# Nanobody substitutions at a polyketide cyclase interface

The target is a polyketide cyclase from *Phytohabitans*.

Target sequence: MFGIPAAVPGNRARTGYDTGMEISDRYGFHAPSEVVFNNLTDPDRVYRWLPFGVRMQWRGPDRVRFVSPIGSTECQVDRVVEEKRMTVRTLKPPYVEGTARVEDDPAGGSRVHVAVNAEGVNLDPENVRTVLDETMHHLCGDVDDNFNTS

Starting nanobody (VHH), numbered sequentially: QVQLVESGGGLAKPGGSLRLSCVATGTIKNLFIPGWYRQAPGKDRELVAEILFFGDTNYADSVKGRFTISRDDAKNAVYLQMSDLKSEDTAVYYCNIRRFPRLFFTPDTEDYWGQGTRVTVSS

In silico complex, binder last:
């Protein structure tokens, strides 16, 4: 009854809920991982690559209010600098959590691993992936401008 | 295809109450903002109330404190509780769902409208 047996990526059935969404992907960057992570986490640069109409209002060192055309919500931000990892999650329903981890690429540059998890929302995973792809593309451009790659 | 079915309109006395319901058929998977608009005879359609994804609400000044919008995403439904009705609330009320087809990377929206439900407030 629980736990859909067919081709369900991730852990959508592990909690007894089937309304969850889980997306993960990787994105390549020319800059070293420390530069990318600093750009990703810099509150003075975030507005350059956030989606249209999204703004951040810091409510404390690890708490931010996102304001957007679809409304506003408060989130907890957790940073683990040693792992170059940042997690952002909503404090109230609908629960959404985004995690980014940055690592050096042995072939040069770096990679950002992104995961988005949501519960209790009716979102199309392909549209969320499109937004994620576009957001990471904008971040890549901001990093390139800041890093002056050649 | 999304279709909106309104119900709950009708005749009310001043000071009375009505509850409007709007149920969307079809699948609505992207972010959307449901709302209620109204159009009185001889006037332009105006926003009455909307409820944003995270629960923020916007109300016309003329209905603040009297009307309450709510949403039930499990049922694809939006409700307008109308209290302390006045004759100036007489209008055809329309359910609206506004979607962002590319989420919010562009300001482009798609709007879906119901056929309307009449509310008449008379002494």
């Amino acid at each position: 009854m629980f736990g859909i047996p067919a081709a369900v990526p991730g852990n959508r059935a592990r909690t007894g809920y089937d309304t969850g969404m889980e997306i993960s992907d990787r994105y390549g960057f020319h800059a070293p991982s420390e530069v990318v992570f600093n750009n990703l986490t810099d509150p003075d640069r975030v507005y350059r690559w956030l989606p249209f109409g999204v703004r951040m209002q810091w409510r404390g060192p690890d708490r931010v209010r996102f304001v957007s055309p679809i409304g506003s919500t408060e989130c907890q931000v957790d940073r683990v600098v040693e792992e170059k990892r940042m997690t952002v999650r909503t404090l109230k329903p609908p629960y959404v959590e985004g995690t980014a981890r940055v690592e050096d690429d042995p072939a040069g540059g770096s990679r950002v691993h992104v995961a988005v998890n949501a519960e209790g929302v009716n979102l199309d995973p392909e549209n969320v992936r499109t937004v994620l792809d576009e957001t990471m593309h904008h971040l890549c451009g901001d990093v390139d401008d800041n890093f002056n790659t050649s | 295809q999304v279709q909106l079915v309104e119900s709950g309109g009708g005749l009310a006395k001043p000071g009375g109450s009505l509850r409007l319901s709007c149920v969307a058929t079809g699948t609505i998977k992207n972010l959307f903002i449901p709302g209620w608009y109204r159009q009185a005879p001889g006037k332009d359609r105006e926003l009455v109330a909307e409820i944003l994804f995270f629960g923020d609400t916007n109300y016309a000044d003329s209905v603040k404190g009297r009307f309450t919008i709510s949403r039930d995403d499990a049922k694809n439904a939006v409700y307008l509780q109308m209290s302390d009705l006045k004759s100036e609330d007489t209008a055809v009320y329309y359910c609206n769902i506004r979607r962002f087809p590319r989420l919010f990377f562009t300001p482009d929206t798609e709007d879906y409208w119901g056929q309307g439900t009449r509310v008449t407030v008379s002494s």

Every binding verdict comes from a computed assessment of a predicted structure; nothing is measured.

## CDR1, CDR2 and the target's loops

The first variant is p.Lys29Tyr + p.Ile33Lys + p.Leu103Gly. In the starting binder, its parent, Lys29 rests against target Asp124, Ile33 grazes target Pro69, and Leu103 of CDR3 meets target Val131. The variant ranks far worse and cannot be placed reliably. Losing the leucine side chain or introducing charge near a nonpolar loop could each be responsible.

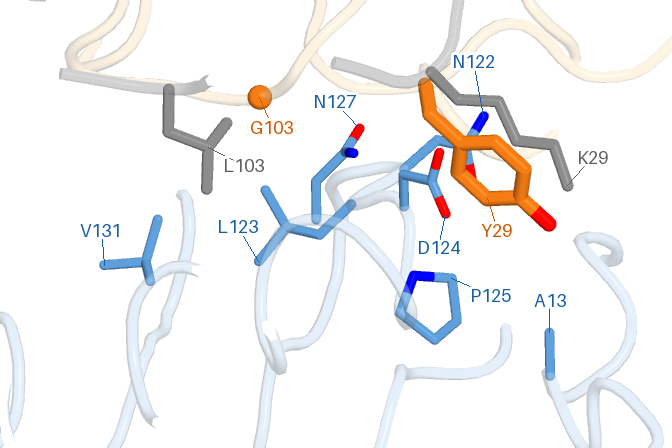
Binder p.Lys29Tyr + p.Leu103Gly near target Asp124 and Val131, with old side chains gray, new ones orange and target residues blue. Only one of the repeated predictions is pictured each time, with dashes for its possible hydrogen bonds; the discussion ignores those that don't recur across predictions.

In CDR2, p.Leu52Ile alters a residue lying against target Ile70 and Gly71. The result is a far poorer predicted binder, with no dependable docking. The two side chains are equal in size, so branching next to the backbone probably fits badly here.

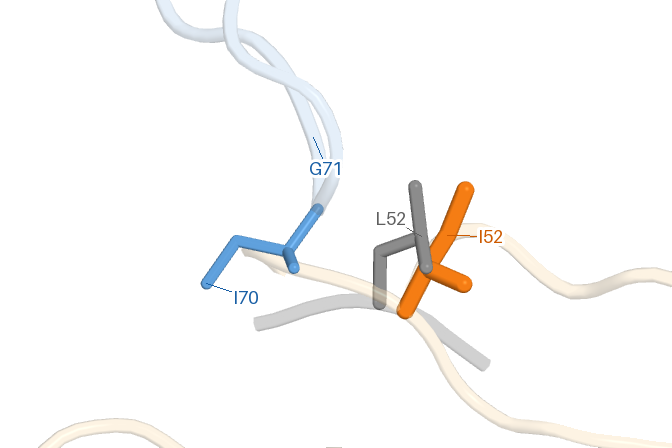
Binder p.Leu52Ile beside target Ile70 and Gly71.

The substitution p.Phe53Leu replaces a residue that contacts target Ile70, Pro94 and Val121 and shares a backbone hydrogen bond with Ile70. The ranking is essentially unchanged, and the parent stays. Leucine loses target Val121 but keeps the other contacts, which apparently suffice, even though binder Asp56 loses its hydrogen bonds to target Ser72.

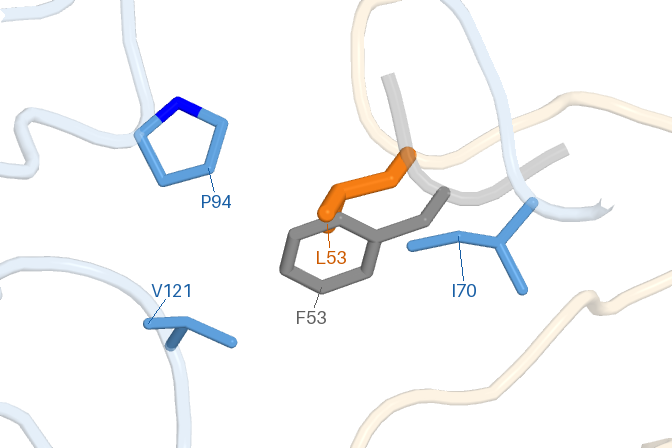
Binder p.Phe53Leu among target Ile70, Pro94 and Val121.

## Along the target helix

In CDR1, p.Asn30Gly removes a side chain that touches and hydrogen-bonds to target Asn127. This variant ranks better and becomes the parent. Gly30 only brushes target Asn122, and the binder resettles: Leu103 moves from target Val131 to Pro69 and Ile70, Phe104 gains target Val131, and Arg102 loses its salt bridge to target Glu134. Glycine's small size or flexibility may permit better nonpolar packing elsewhere.

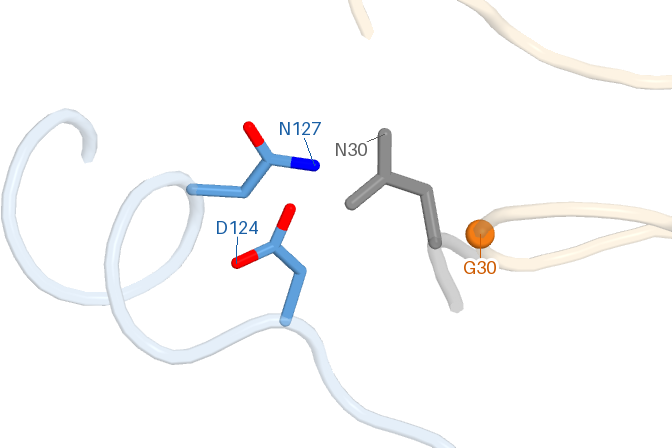
Binder p.Asn30Gly near target Asp124 and Asn127.

In CDR3, p.Phe105Arg replaces a ring lying along target Thr130, Val131 and Glu134. A better predicted binder results, and it is carried forward. As the binder repositions, arginine keeps the first two contacts and forms a salt bridge with Glu134. Its long aliphatic stem and positive tip probably suit this partly nonpolar, partly acidic helix face.

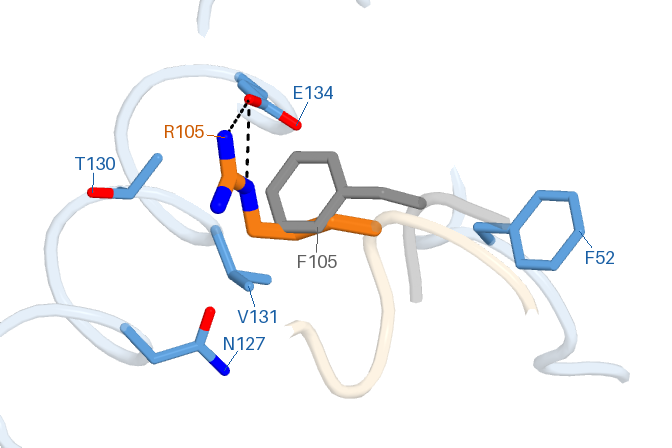
Binder p.Phe105Arg facing target Thr130, Val131 and Glu134.

## Around target Ile70

Next comes p.Leu31Ile + p.Leu52Phe + p.Thr106Pro. In the parent, Leu31 touches target Leu123, Leu52 meets target Ile70 and Gly71, and Thr106 skims the target's Phe52. The combination ranks better and is the new parent. Ile31 adds target Ile70, binder Phe52 keeps the leucine's partners, and Pro106 settles against target Phe52, although binder Phe104 loses its backbone hydrogen bond to that residue. Fuller nonpolar packing is a plausible cause, but no substitution can be credited alone.

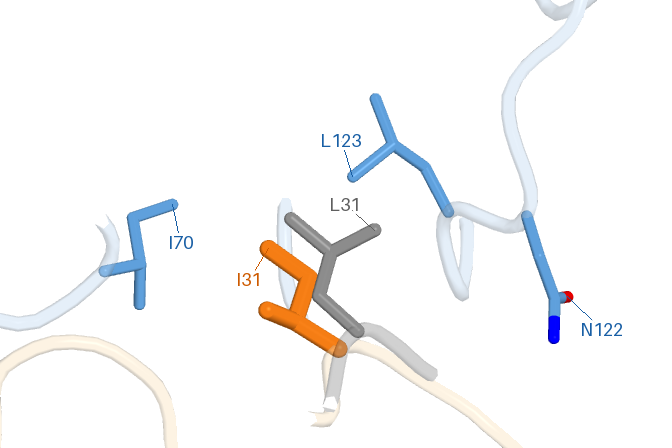
Binder p.Leu31Ile near target Ile70, Asn122 and Leu123.

Before p.Ile28His + p.Phe100Met + p.Arg102Leu, the Ile28 backbone hydrogen-bonds to target Asn122, Phe100 covers target Pro69 and Ile70, and Arg102 just reaches target Asn127. The variant ranks worse and is set aside. Met100 and Leu102 keep their predecessors' partners, but His28 has no lasting contact and binder Ile33 leaves target Ile70. These losses, or the missing flat ring, may explain the decline.

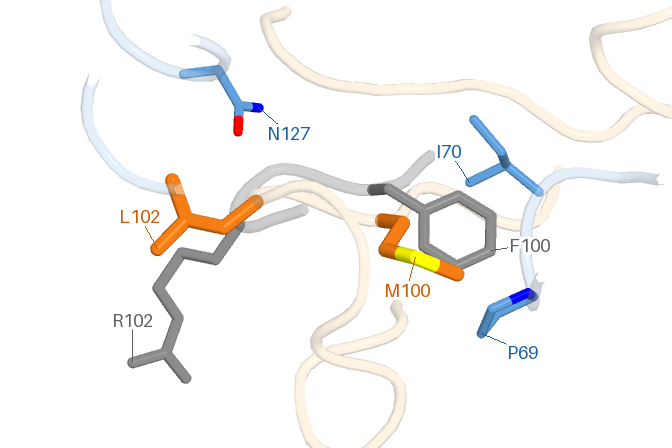
Binder p.Phe100Met + p.Arg102Leu near target Pro69, Ile70 and Asn127.

The single substitution p.Leu103Asn changes a residue that spans target Ile70, Asn127 and Val131, with a backbone hydrogen bond to Asn127. It gives a far poorer predicted binder. The nanobody moves, and Asn103 retains only a glancing contact with target Val131. A polar amide seems unable to replace leucine as a hydrophobic bridge between the target's loop and helix.

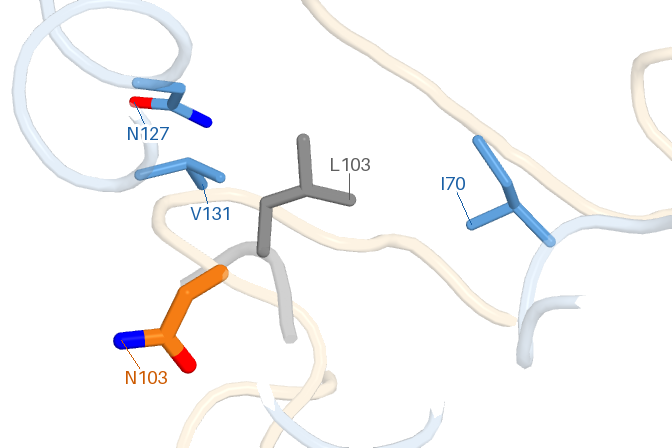
Binder p.Leu103Asn with target Ile70, Asn127 and Val131.

The variant p.Phe52Leu + p.Asp56Glu + p.Phe104Tyr involves two binder loops. In the parent, Phe52 touches target Ile70 and Gly71, while Asp56 meets target Gly71 and Ser72 and hydrogen-bonds to the latter's backbone. Phe104 nests among target Pro51, Val54, Ser68, Pro69, Ile70 and Val131. This combination ranks far worse. In the rearranged complex, Leu52 loses target Ile70, Glu56 keeps the hydrogen bond, and Tyr104 lies against target Glu134 instead. The largely nonpolar pocket may reject tyrosine's hydroxyl, though the other substitutions could contribute.

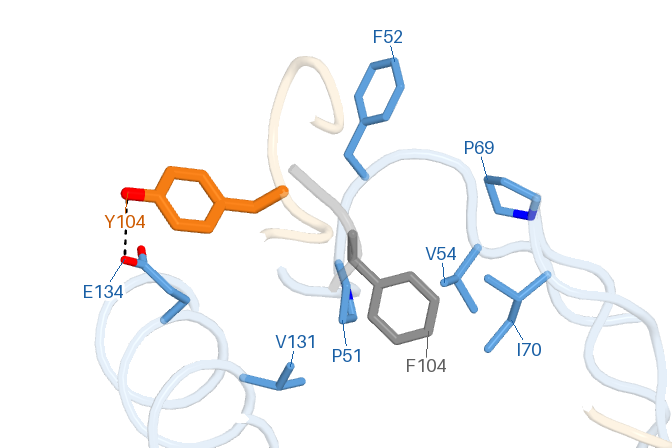
Binder p.Phe104Tyr with target Pro51, Val54, Ile70, Val131 and Glu134.

With p.Phe53Leu + p.Phe54Tyr + p.Phe104Ile, the same pocket residue changes alongside two CDR2 rings. Binder Phe53 contacts target Ile70, Pro94, Val121 and Leu123, and binder Phe54 contacts target Phe66, Gly71, Ser72, Thr73 and Pro94. The variant is a much poorer predicted binder and sits differently. Leu53 keeps only its backbone bond, Tyr54 hydrogen-bonds to target Lys92 and Pro94, and Ile104 leaves the pocket for target Glu134. The new polar bonds apparently fail to offset the lost nonpolar packing.

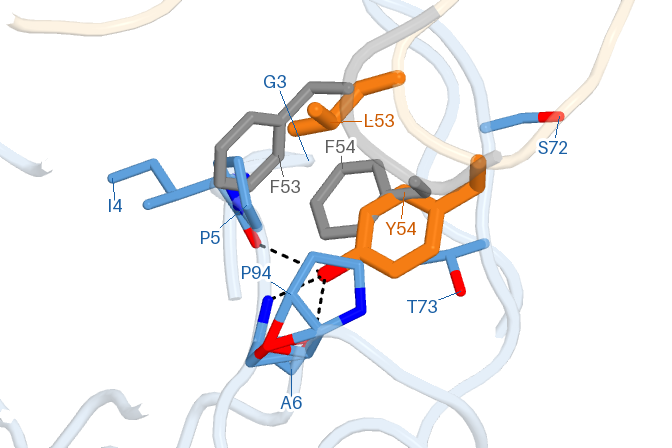
Binder p.Phe53Leu + p.Phe54Tyr near target Ser72, Thr73 and Pro94.

## The interface rim and the central aromatic residues

In p.Ile28Arg + p.Phe32Met + p.Pro106Leu, the outgoing Ile28 bonds through its backbone to target Asn122, Phe32 has no regular partner, and Pro106 touches target Phe52. The variant ranks about level with the parent, which is retained. Arg28 grazes target Asn122, Met32 stays unengaged, and Leu106 keeps target Phe52, suggesting that another nonpolar residue can serve there.

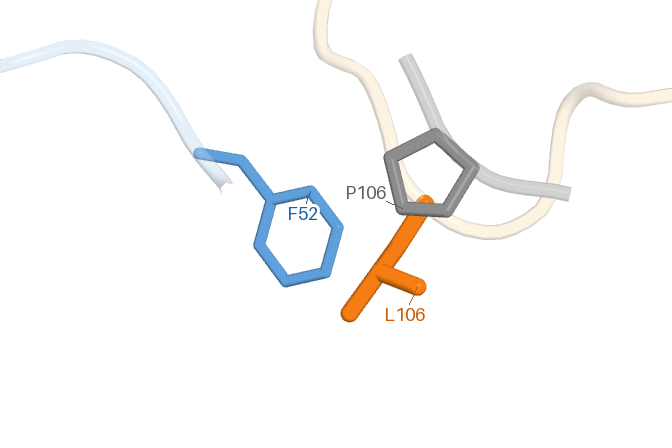
Binder p.Pro106Leu beside target Phe52.

Within CDR3, p.Phe100Leu + p.Arg102Lys + p.Leu103Phe changes, respectively, the ring over target Pro69 and Ile70, a marginal contact with target Asn127, and the bridge across target Ile70, Asn127 and Val131. It ranks far worse. Leu100 scarcely reaches target Pro69, Lys102 skims target Thr130, and Phe103 keeps target Ile70 and Val131 but loses Asn127. Shape seems to matter as well as hydrophobicity, although the individual effects cannot be separated.

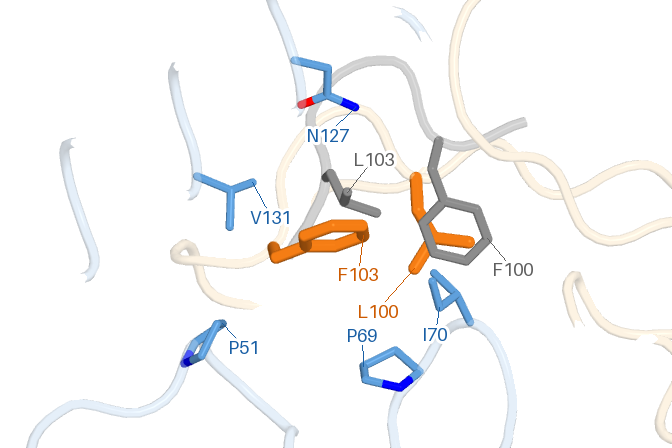
Binder p.Phe100Leu + p.Leu103Phe near target Pro69, Ile70, Asn127 and Val131.

On its own, p.Ile28Ser puts a small polar residue where the binder backbone bonds to target Asn122. The ranking hardly moves, and the parent is kept. Ser28 makes no persistent contact, so that hydrogen bond appears dispensable.

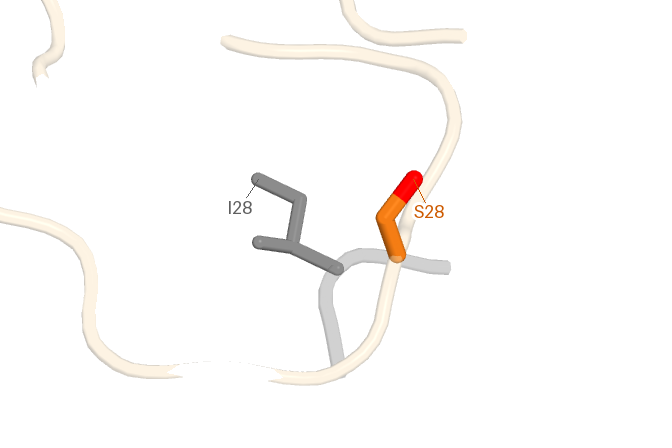
Binder p.Ile28Ser, with no target residue near enough to draw.

The combination p.Gly30Pro + p.Ile31Leu + p.Phe100Met affects a glycine that brushes target Asn122, an isoleucine against target Ile70 and Leu123, and the ring on target Pro69 and Ile70. A far poorer predicted binder emerges, without a trustworthy placement to explain why. Leu31 occurs in earlier parents and Met100 in a variant that still docks, so proline's rigid backbone is a reasonable but unproven suspect.

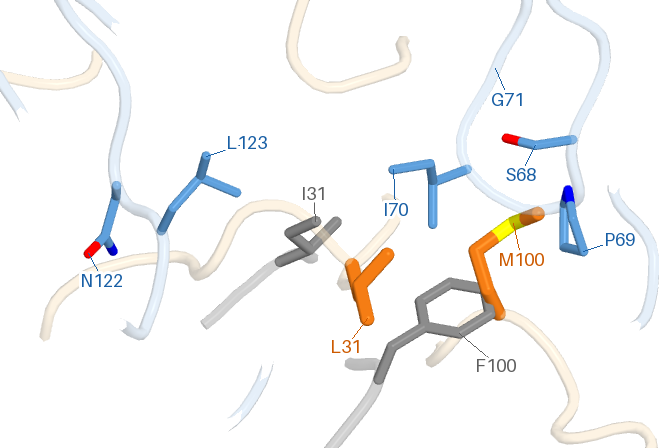
Binder p.Ile31Leu + p.Phe100Met, overlaid on the parent's pose, near target Pro69, Ile70 and Leu123.

In p.Phe32Leu + p.Phe54Val + p.Phe100Ile, aliphatic residues replace the unengaged Phe32, the ring spanning target Phe66, Gly71 to Thr73 and Pro94, and the ring over target Pro69 and Ile70. The variant ranks far worse, and its binding mode is unresolved. Smaller, β-branched side chains may cover the latter two surfaces poorly.

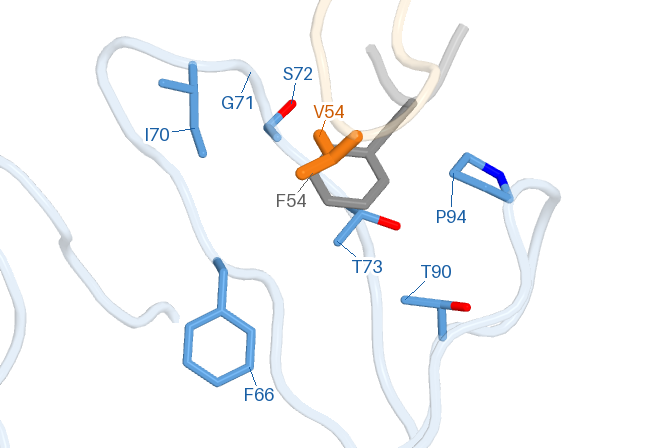
Binder p.Phe54Val near target Phe66, Ser72, Thr73 and Pro94.

The variant p.Gly30Met + p.Phe53Leu + p.Phe54Ser changes the glycine beside target Asn122 and both CDR2 rings that meet target Pro94. It is a much poorer predicted binder, and no reliable complex is obtained. Since p.Phe53Leu alone is neutral in the starting design, bulk at position 30 or loss of the ring at 54 is the likelier cause.

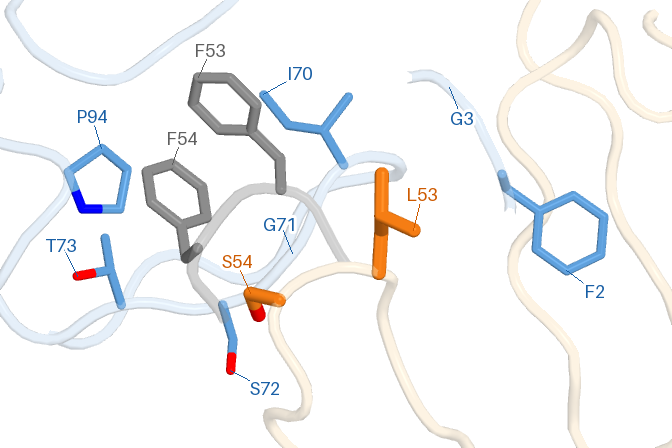
Binder p.Phe53Leu + p.Phe54Ser near target Ile70, Ser72, Thr73 and Pro94.

The substitution p.Phe32Tyr adds a hydroxyl to a CDR1 ring with no consistent target partner. It ranks about the same and is not adopted. Tyr32 is likewise unengaged, which probably explains the tolerance.

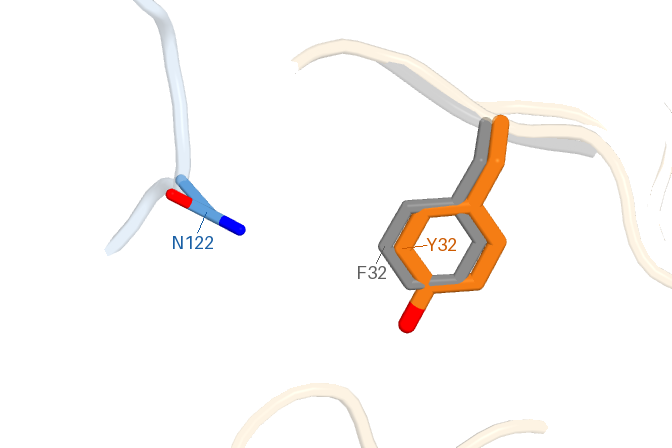
Binder p.Phe32Tyr near target Asn122.

## The whole interface

The best design carries p.Asn30Gly + p.Leu31Ile + p.Leu52Phe + p.Phe105Arg + p.Thr106Pro. It ranks far better than the starting nanobody, and its interface is predicted with confidence.

Final sequence: QVQLVESGGGLAKPGGSLRLSCVATGTIKGIFIPGWYRQAPGKDRELVAEIFFFGDTNYADSVKGRFTISRDDAKNAVYLQMSDLKSEDTAVYYCNIRRFPRLFRPPDTEDYWGQGTRVTVSS

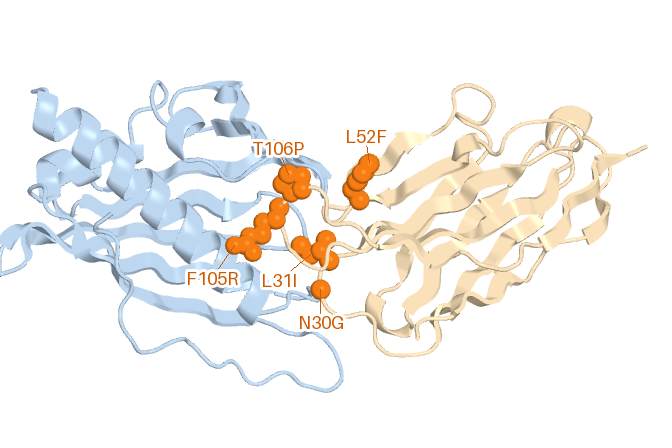
The final complex, with the target pale blue, the binder pale orange and side chains that differ from the start as orange spheres.

The predictions favor a hydrophobic enclosure of target Ile70 by binder Ile31, Ile33, Phe52, Phe53, Phe100, Leu103 and Phe104. Single substitutions give the clearest support for glycine at binder position 30, leucine at 103 between the target's loop and helix, and arginine at 105 opposite target Glu134. Phenylalanine also appears preferred at binder positions 54, 100 and 104, although that evidence comes only from combined substitutions. Binder positions 28 and 32 are permissive, and 106 accepts proline or leucine against target Phe52.

The predictions disfavor isoleucine at binder position 52 and polar asparagine at 103. Less certainly, they also argue against bulk or rigidity at 30, smaller side chains at 54 and 100, and changes that draw residue 104 out of its nonpolar pocket.